Student: What surface of the target does the binder cover?

Tutor: A patch of strands and neighbouring loops on a DUF4376 domain-containing protein from Bacteroidota. The binder, an 84-residue helical minibinder, meets it with its second and third helices.

Student: These are the sequences.

Target: MAENYIQYADGYQKDNIVEQDIAKAISDIQFMDDEHGAFWVSVITDDENVIEVNKDLSLSVIFEEQETKYQAGDWKEVAELYKLLLLEKFDEIALRIN

Starting binder: SAEEIAEEALRELRELIRLLEEAGNEFGLQDARLAYEWYRENYGNLRSAPFRVRRRLRYIERYLDDDEAEAREVIERIIRRLSQ

Structure prediction before any mutation:
């Protein structure tokens, strides 16, 4: 199982995360100011595979050092993308956002 | 060596902290202090540590004001060092 972590909007990191940790980050970001609220999850294989989300639901998806911008429709979609990320289903994510 | 790279990066992170303190950039400062403490504790036992620090530094860089050019230069120097 690949190394993974979350960096919360407050700057703290947690390793070996589960879906509940992502739900917490989503809940917490609702109380951040609009300019500084972002968190990300990284799954580290040969490369770092990252999804960063801002409070406005804009995403930066970085696979193989290539960034794709994507606008999620709601936080449910964000949670689904993070679930796929933790399952290392990078190709499925790429198909959904391109 | 990995130890020499880490020692220099830690010194550069302290420089970044001082610059952000002087600028009054409290958001960047919190993240820079966390990056320093985390890297000091993890550079020797987590091979991904350079990746994680570089990610956080890119994030800090997004929130620098136009007049924080020195802080931006230090961030870029650290990123280059940790990309070796």
């Amino acid at each position: 199982m690949a190394e993974n972590y979350i960096q919360y909007a407050d700057g703290y990191q947690k390793d070996n995360i589960v879906e509940q940790d992502i739900a917490k980050a989503i809940s917490d970001i609702q109380f951040m100011d609009d300019e500084h609220g972002a968190f990300w999850v990284s799954v580290i294989t040969d490369d770092e595979n990252v999804i960063e989300v801002n409070k406005d639901l804009s995403l930066s998806v970085i696979f193989e050092e290539q960034e794709t911008k994507y606008q999620a429709g709601d936080w449910k979609e964000v949670a689904e993308l993070y679930k796929l990320l933790l399952l290392e289903k990078f190709d499925e994510i790429a198909l959904r956002i391109n | 060596s990995a130890e020499e790279i880490a020692e220099e990066a830690l010194r550069e992170l302290r420089e970044l902290i001082r610059l952000l303190e002087e600028a009054g950039n409290e958001f960047g400062l919190q993240d820079a202090r966390l990056a320093y403490e985390w890297y000091r504790e993890n550079y020797g036992n987590l091979r991904s540590a350079p990746f994680r620090v570089r990610r956080r530094l890119r994030y800090i860089e997004r929130y620098l004001d136009d007049d924080e050019a020195e802080a931006r230069e230090v961030i870029e120097r650290i990123i280059r060092r940790l990309s070796q």

Tutor: All structures and binding changes here are a computational model's predictions, not observations. Each variant alters the binder and is compared with the running best, initially the starting design.

Student: What happens with methionine in place of Tyr59, on the third helix?

Tutor: It is predicted to diminish binding. Tyrosine lies against the target's Ala38 and Trp40 and hydrogen-bonds to the backbone of His36. Methionine keeps only Trp40, suggesting that a flexible chain covers this patch less well than a ring.

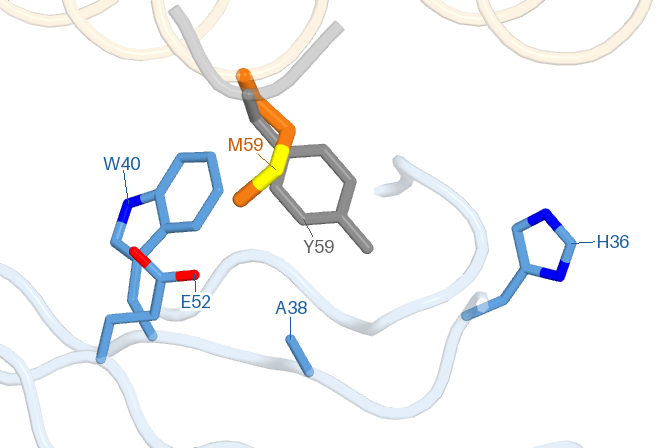
Methionine in place of Tyr59 near the target's His36, Ala38 and Trp40, with the old side chain gray, the new one orange and target residues blue. Only one of the repeated predictions is pictured each time, with dashes for its possible hydrogen bonds; some don't hold up in repeat predictions, and the text doesn't count them.

Student: And phenylalanine in place of Tyr59?

Tutor: That is predicted to be tolerated, leaving the running best unchanged. The hydrogen bond goes, but the ring still covers the target's Ala38 and Trp40, so it seems to matter more than the hydroxyl.

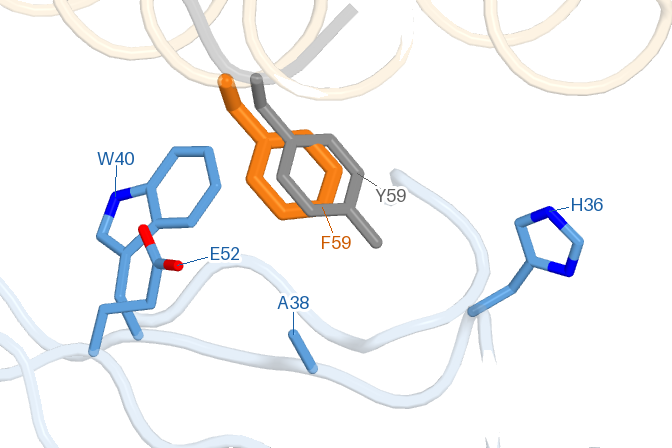
Phenylalanine in place of Tyr59, with the target's His36, Ala38 and Trp40.

Student: What about phenylalanine in place of Arg55, one turn away?

Tutor: This variant is a poorer predicted binder. Both side chains rest against the target's Trp40, and phenylalanine also reaches Val50 and Ile62. That nonpolar contact apparently cannot repay the loss of arginine's salt bridge to the target's Glu48.

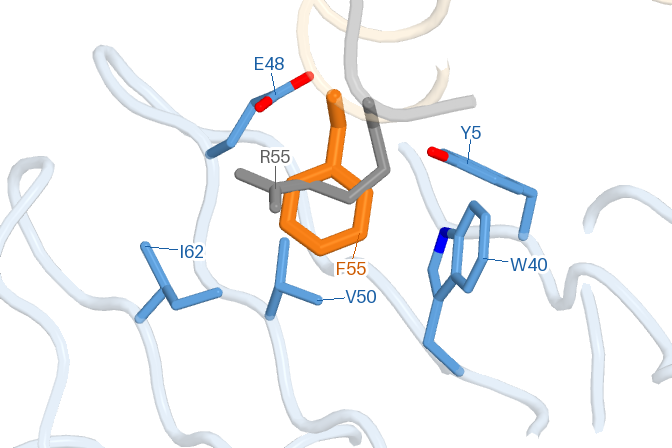
Phenylalanine in place of Arg55, with the target's Trp40, Glu48, Val50 and Ile62.

Student: And tyrosine in place of Arg55?

Tutor: Predicted binding is about the same, so arginine stays. Tyrosine touches the same nonpolar residues as phenylalanine but adds a hydrogen bond to the target's Glu52. The position seems to want both contact with Trp40 and a polar link to a glutamate.

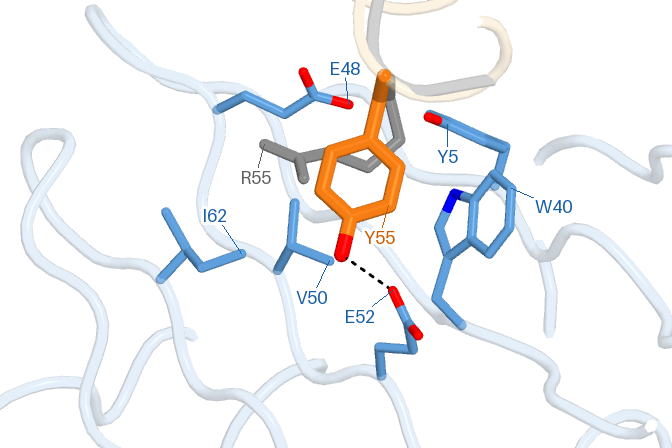
Tyrosine in place of Arg55, with the target's Trp40, Val50, Glu52 and Ile62.

Student: How does glutamine in place of Arg56 fare?

Tutor: It is predicted to bind worse. Glutamine preserves the contact and hydrogen bond with the target's Gln7, but loses arginine's hydrogen bond to the Gly11 backbone, which may matter in this setting.

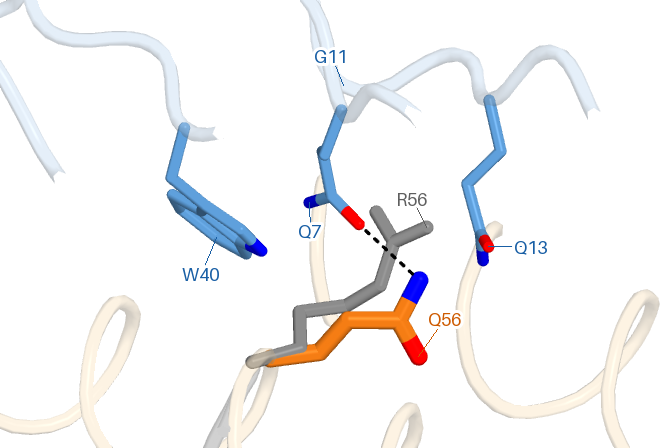
Glutamine in place of Arg56, with the target's Gln7 and Gly11.

Student: On the second helix, what does alanine in place of Leu34 do?

Tutor: The replacement is predicted to be damaging. Leucine sits against the target's Gly11 and Tyr12, while alanine makes no lasting contact. Glycine leaves the backbone exposed, and covering it probably takes a larger side chain.

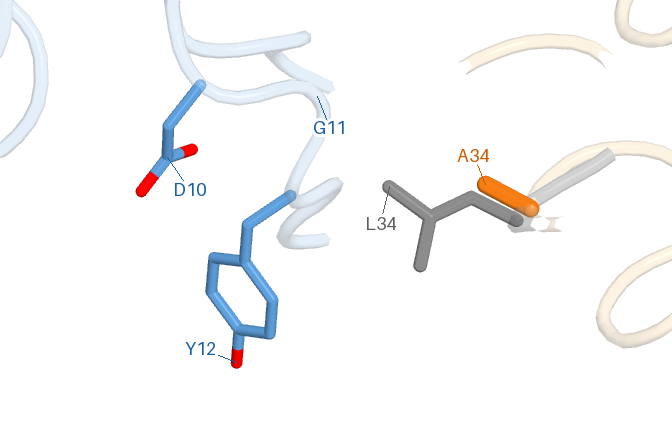
Alanine in place of Leu34, with the target's Gly11 and Tyr12.

Student: Suppose we combine glutamine in place of Leu34 with methionine in place of Arg56?

Tutor: Together they are predicted to diminish binding. Gln34 trades leucine's nonpolar contacts for a hydrogen bond to the target's Gly11 backbone and a contact with Gln13. Met56 also touches Gln13, but gives up arginine's hydrogen bonds to Gln7 and Gly11. Neither replacement can be blamed separately.

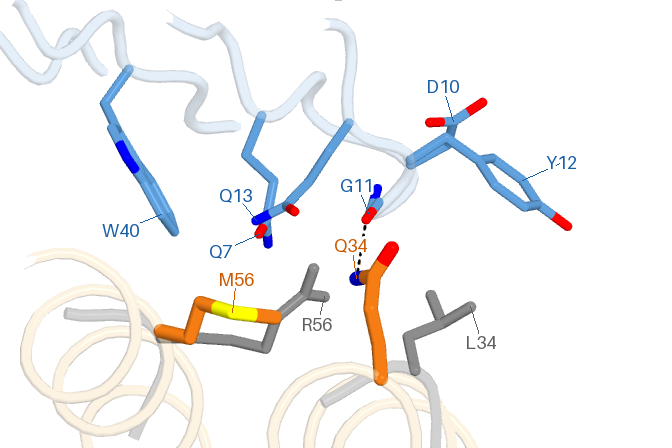
Glutamine in place of Leu34 and methionine in place of Arg56, with the target's Gln7, Gly11, Tyr12 and Gln13.

Student: What about histidine in place of Arg52, on the third helix?

Tutor: It is predicted to bind far worse. Arginine forms salt bridges with the target's Glu3 and Asp15, lies against Tyr5 and hydrogen-bonds to Gln13. Histidine, shorter and mostly uncharged, probably cannot sustain that network, though its placement is too uncertain to assign contacts.

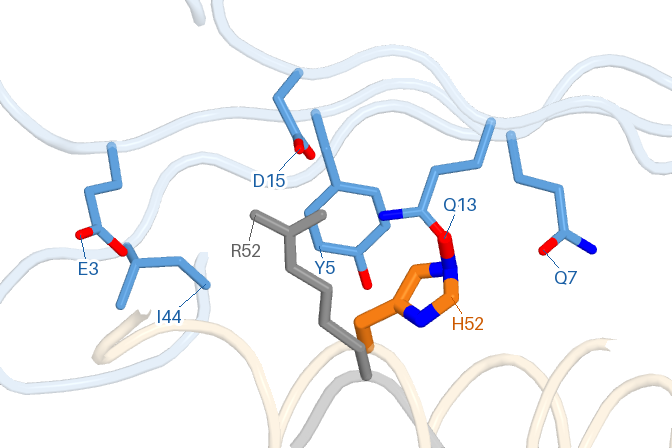
Histidine in place of Arg52, with the target's Glu3, Tyr5, Gln13 and Asp15.

Student: And phenylalanine in place of Gln30 together with tryptophan in place of Asp31?

Tutor: The pair is predicted to boost binding and joins the running best. The old second-helix residues only graze the target, whereas Phe30 covers its Asp10 and Gly11, and Trp31 its Gln7, Ala9 and Gly11. Broad rings plausibly suit this exposed stretch, though the credit cannot be divided. Meanwhile, the binder's Arg56 loses its hydrogen bond to Gly11.

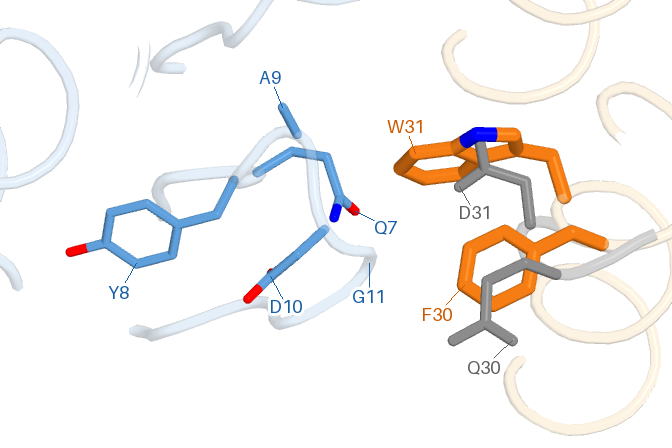
Phenylalanine in place of Gln30 and tryptophan in place of Asp31, with the target's Gln7, Ala9, Asp10 and Gly11.

Student: What does methionine in place of Ser48, on the third helix, do?

Tutor: It makes a poorer predicted binder. Serine hydrogen-bonds to the target's Glu3. Methionine touches Glu3 and Ile44 but has no hydroxyl to offer the carboxylate, which may explain the cost.

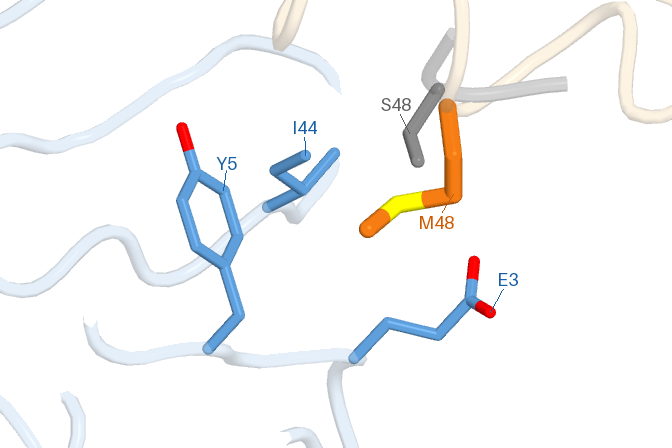
Methionine in place of Ser48, with the target's Glu3 and Ile44.

Student: And leucine in place of Phe51, a turn further along?

Tutor: That is predicted to be advantageous and is carried forward. Phenylalanine presses against the target's Ile44, Asp47 and Glu48, while leucine only brushes them, and the binder's Tyr59 loses its hydrogen bond to the target's His36. These contacts do not explain the gain.

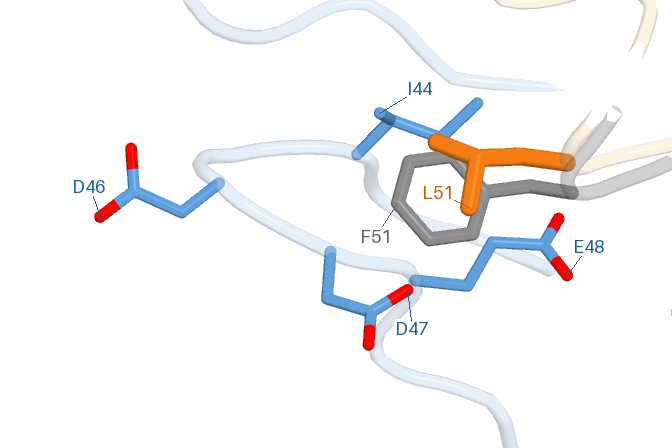
Leucine in place of Phe51, with the target's Ile44, Asp47 and Glu48.

Student: How about tyrosine in place of Phe27 with isoleucine in place of Leu34?

Tutor: The pair is predicted to be tolerated, and the running best stands. Either ring at 27 meets the target's His36, and either branched chain at 34 meets Gly11, so similar chemistry seems to do the same job.

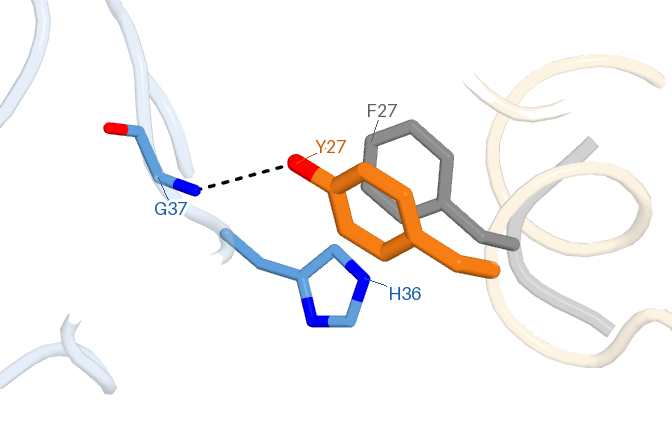
Tyrosine in place of Phe27, with the target's His36 and Gly37.

Student: And serine in place of Leu34 with lysine in place of Arg52?

Tutor: This variant is a much poorer predicted binder. Serine scarcely reaches the target's Gly11. Lysine retains the salt bridges to Glu3 and Asp15 and the Tyr5 contact, but not the hydrogen bond to Gln13. Either replacement could contribute.

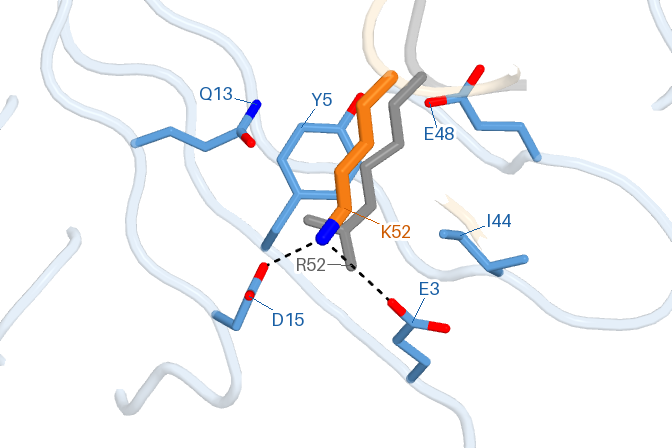
Lysine in place of Arg52, with the target's Glu3, Tyr5, Gln13 and Asp15.

Student: What about valine in place of Ala71, on the fourth helix?

Tutor: Predicted binding hardly changes, and alanine stays. Neither residue has a lasting target contact, which fits, although the binder's Arg62 shifts some of its partners.

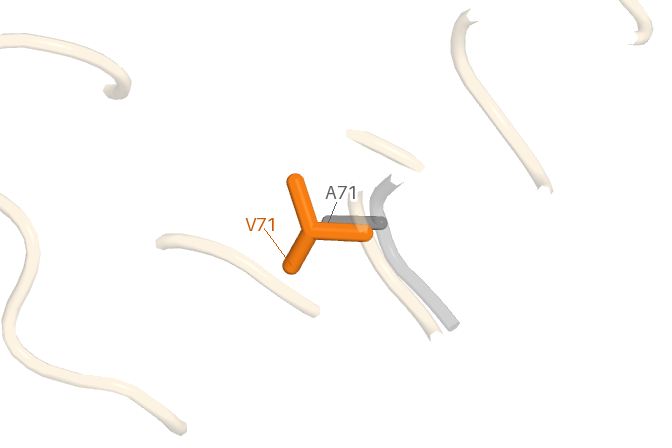
Valine in place of Ala71, with no target residue close enough to draw.

Student: What does methionine in place of Arg56 do by itself?

Tutor: It is predicted to boost binding and enters the running best. By now arginine hydrogen-bonds to the target's Gln7 and rests against Trp40. Methionine keeps only Trp40, while the binder's Trp38 gains a hydrogen bond to the target's Gln13. With Trp31 nearby and the Gly11 bond already gone, a nonpolar chain may fit better. The earlier variant with Met56 lacked Trp31 and also replaced Leu34.

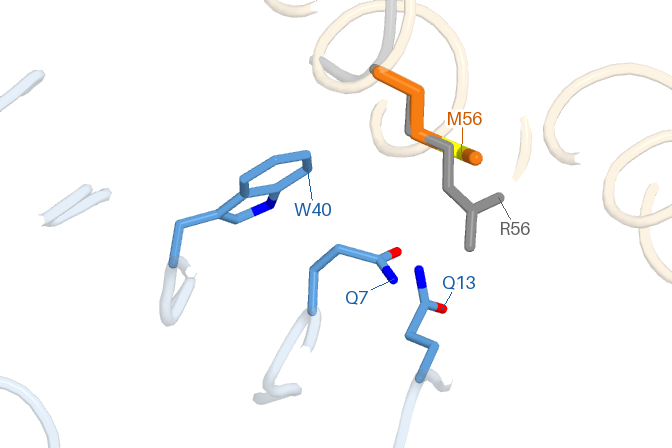
Methionine in place of Arg56, with the target's Gln7, Gln13 and Trp40.

Student: And methionine in place of Trp31?

Tutor: It is predicted to be very damaging. Tryptophan spans the target's Gln7 and Gly11, while methionine reaches only Gly11. The binder's Met56 also loses the target's Trp40, and its Trp38 loses the Gln13 hydrogen bond, so the large ring may support neighbouring contacts too.

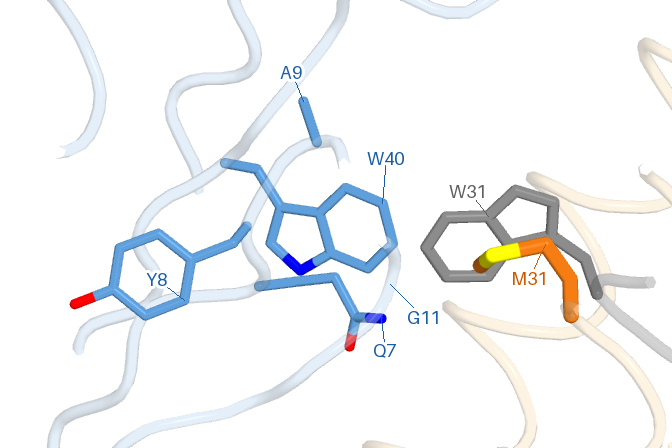
Methionine in place of Trp31, with the target's Gln7, Gly11 and Trp40.

Student: How does alanine in place of Ser48 fare?

Tutor: It is predicted to bind far worse. Alanine touches the target's Ile44 but cannot hydrogen-bond to Glu3. Since it is small, the missing hydroxyl is a likelier cause than crowding.

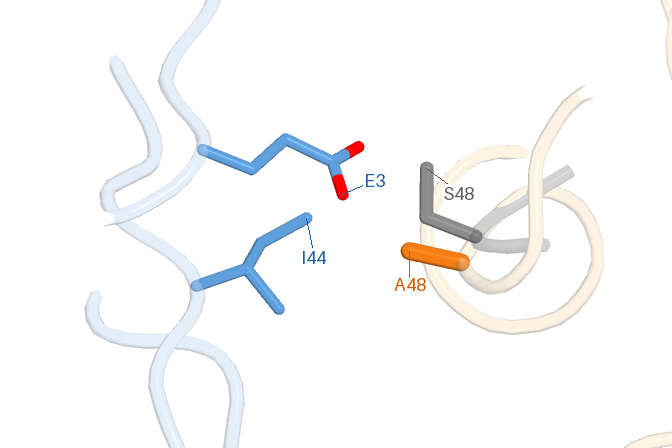
Alanine in place of Ser48, with the target's Glu3 and Ile44.

Student: And lysine in place of Arg52, on its own?

Tutor: That is predicted to diminish binding sharply. Lysine keeps the target's Tyr5, Gln13 and Asp15 as partners but loses the Glu3 salt bridge. Each lysine variant drops part of the network, suggesting that it takes arginine's broad guanidinium group to hold it all.

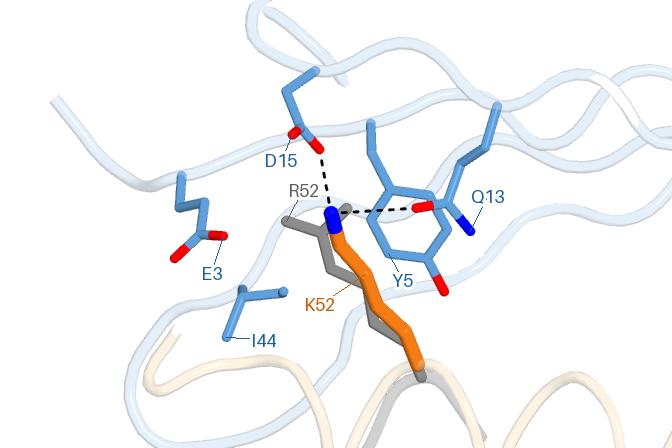
Lysine in place of Arg52, with the target's Glu3, Tyr5, Gln13 and Asp15.

Student: What about glutamine in place of Ser48?

Tutor: It gives a far poorer predicted binder. Although glutamine can donate hydrogen bonds, it settles against the target's Ile44 and misses Glu3. Serine's short reach seems to matter along with its polarity.

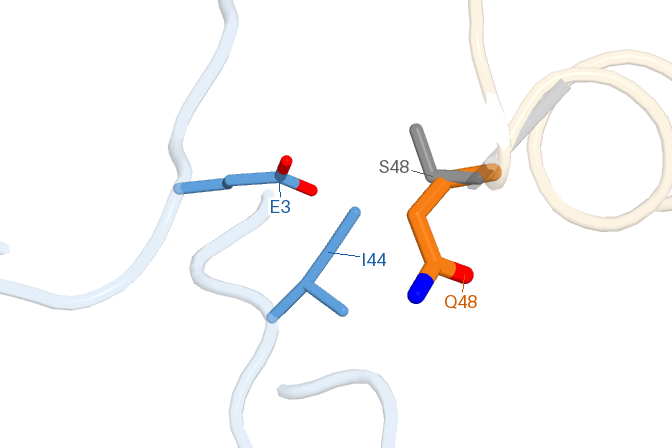
Glutamine in place of Ser48, with the target's Glu3 and Ile44.

Student: Which design is best overall?

Tutor: The one carrying Phe30, Trp31, Leu51 and Met56. It is predicted to bind far better than the start, with a confidently modelled interface.

Final binder: SAEEIAEEALRELRELIRLLEEAGNEFGLFWARLAYEWYRENYGNLRSAPLRVRRMLRYIERYLDDDEAEAREVIERIIRRLSQ

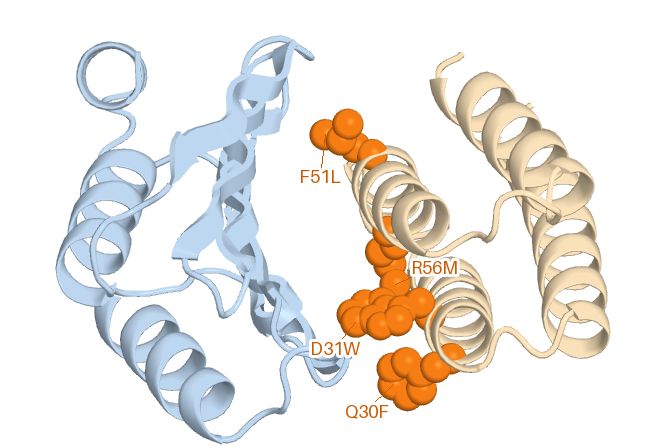
The final complex, with the target pale blue, the binder pale orange and side chains that differ from the start as orange spheres.

Student: So what does this target want from a binder?

Tutor: The predictions favor arginine at binder position 52, linking the target's Glu3, Tyr5, Gln13 and Asp15, and serine at 48, also bonded to Glu3. They favor tryptophan at 31 and a branched nonpolar chain at 34 over the target's Gly11. Around its Trp40, they favor an aromatic ring at binder position 59, arginine or tyrosine at 55 and, once Trp31 is present, methionine at 56. Leucine is preferred to phenylalanine at 51, for unclear reasons. They argue against shrinking 31 or 34, removing the polar tip at 55, losing the hydroxyl at 48, or treating lysine as equivalent to arginine at 52.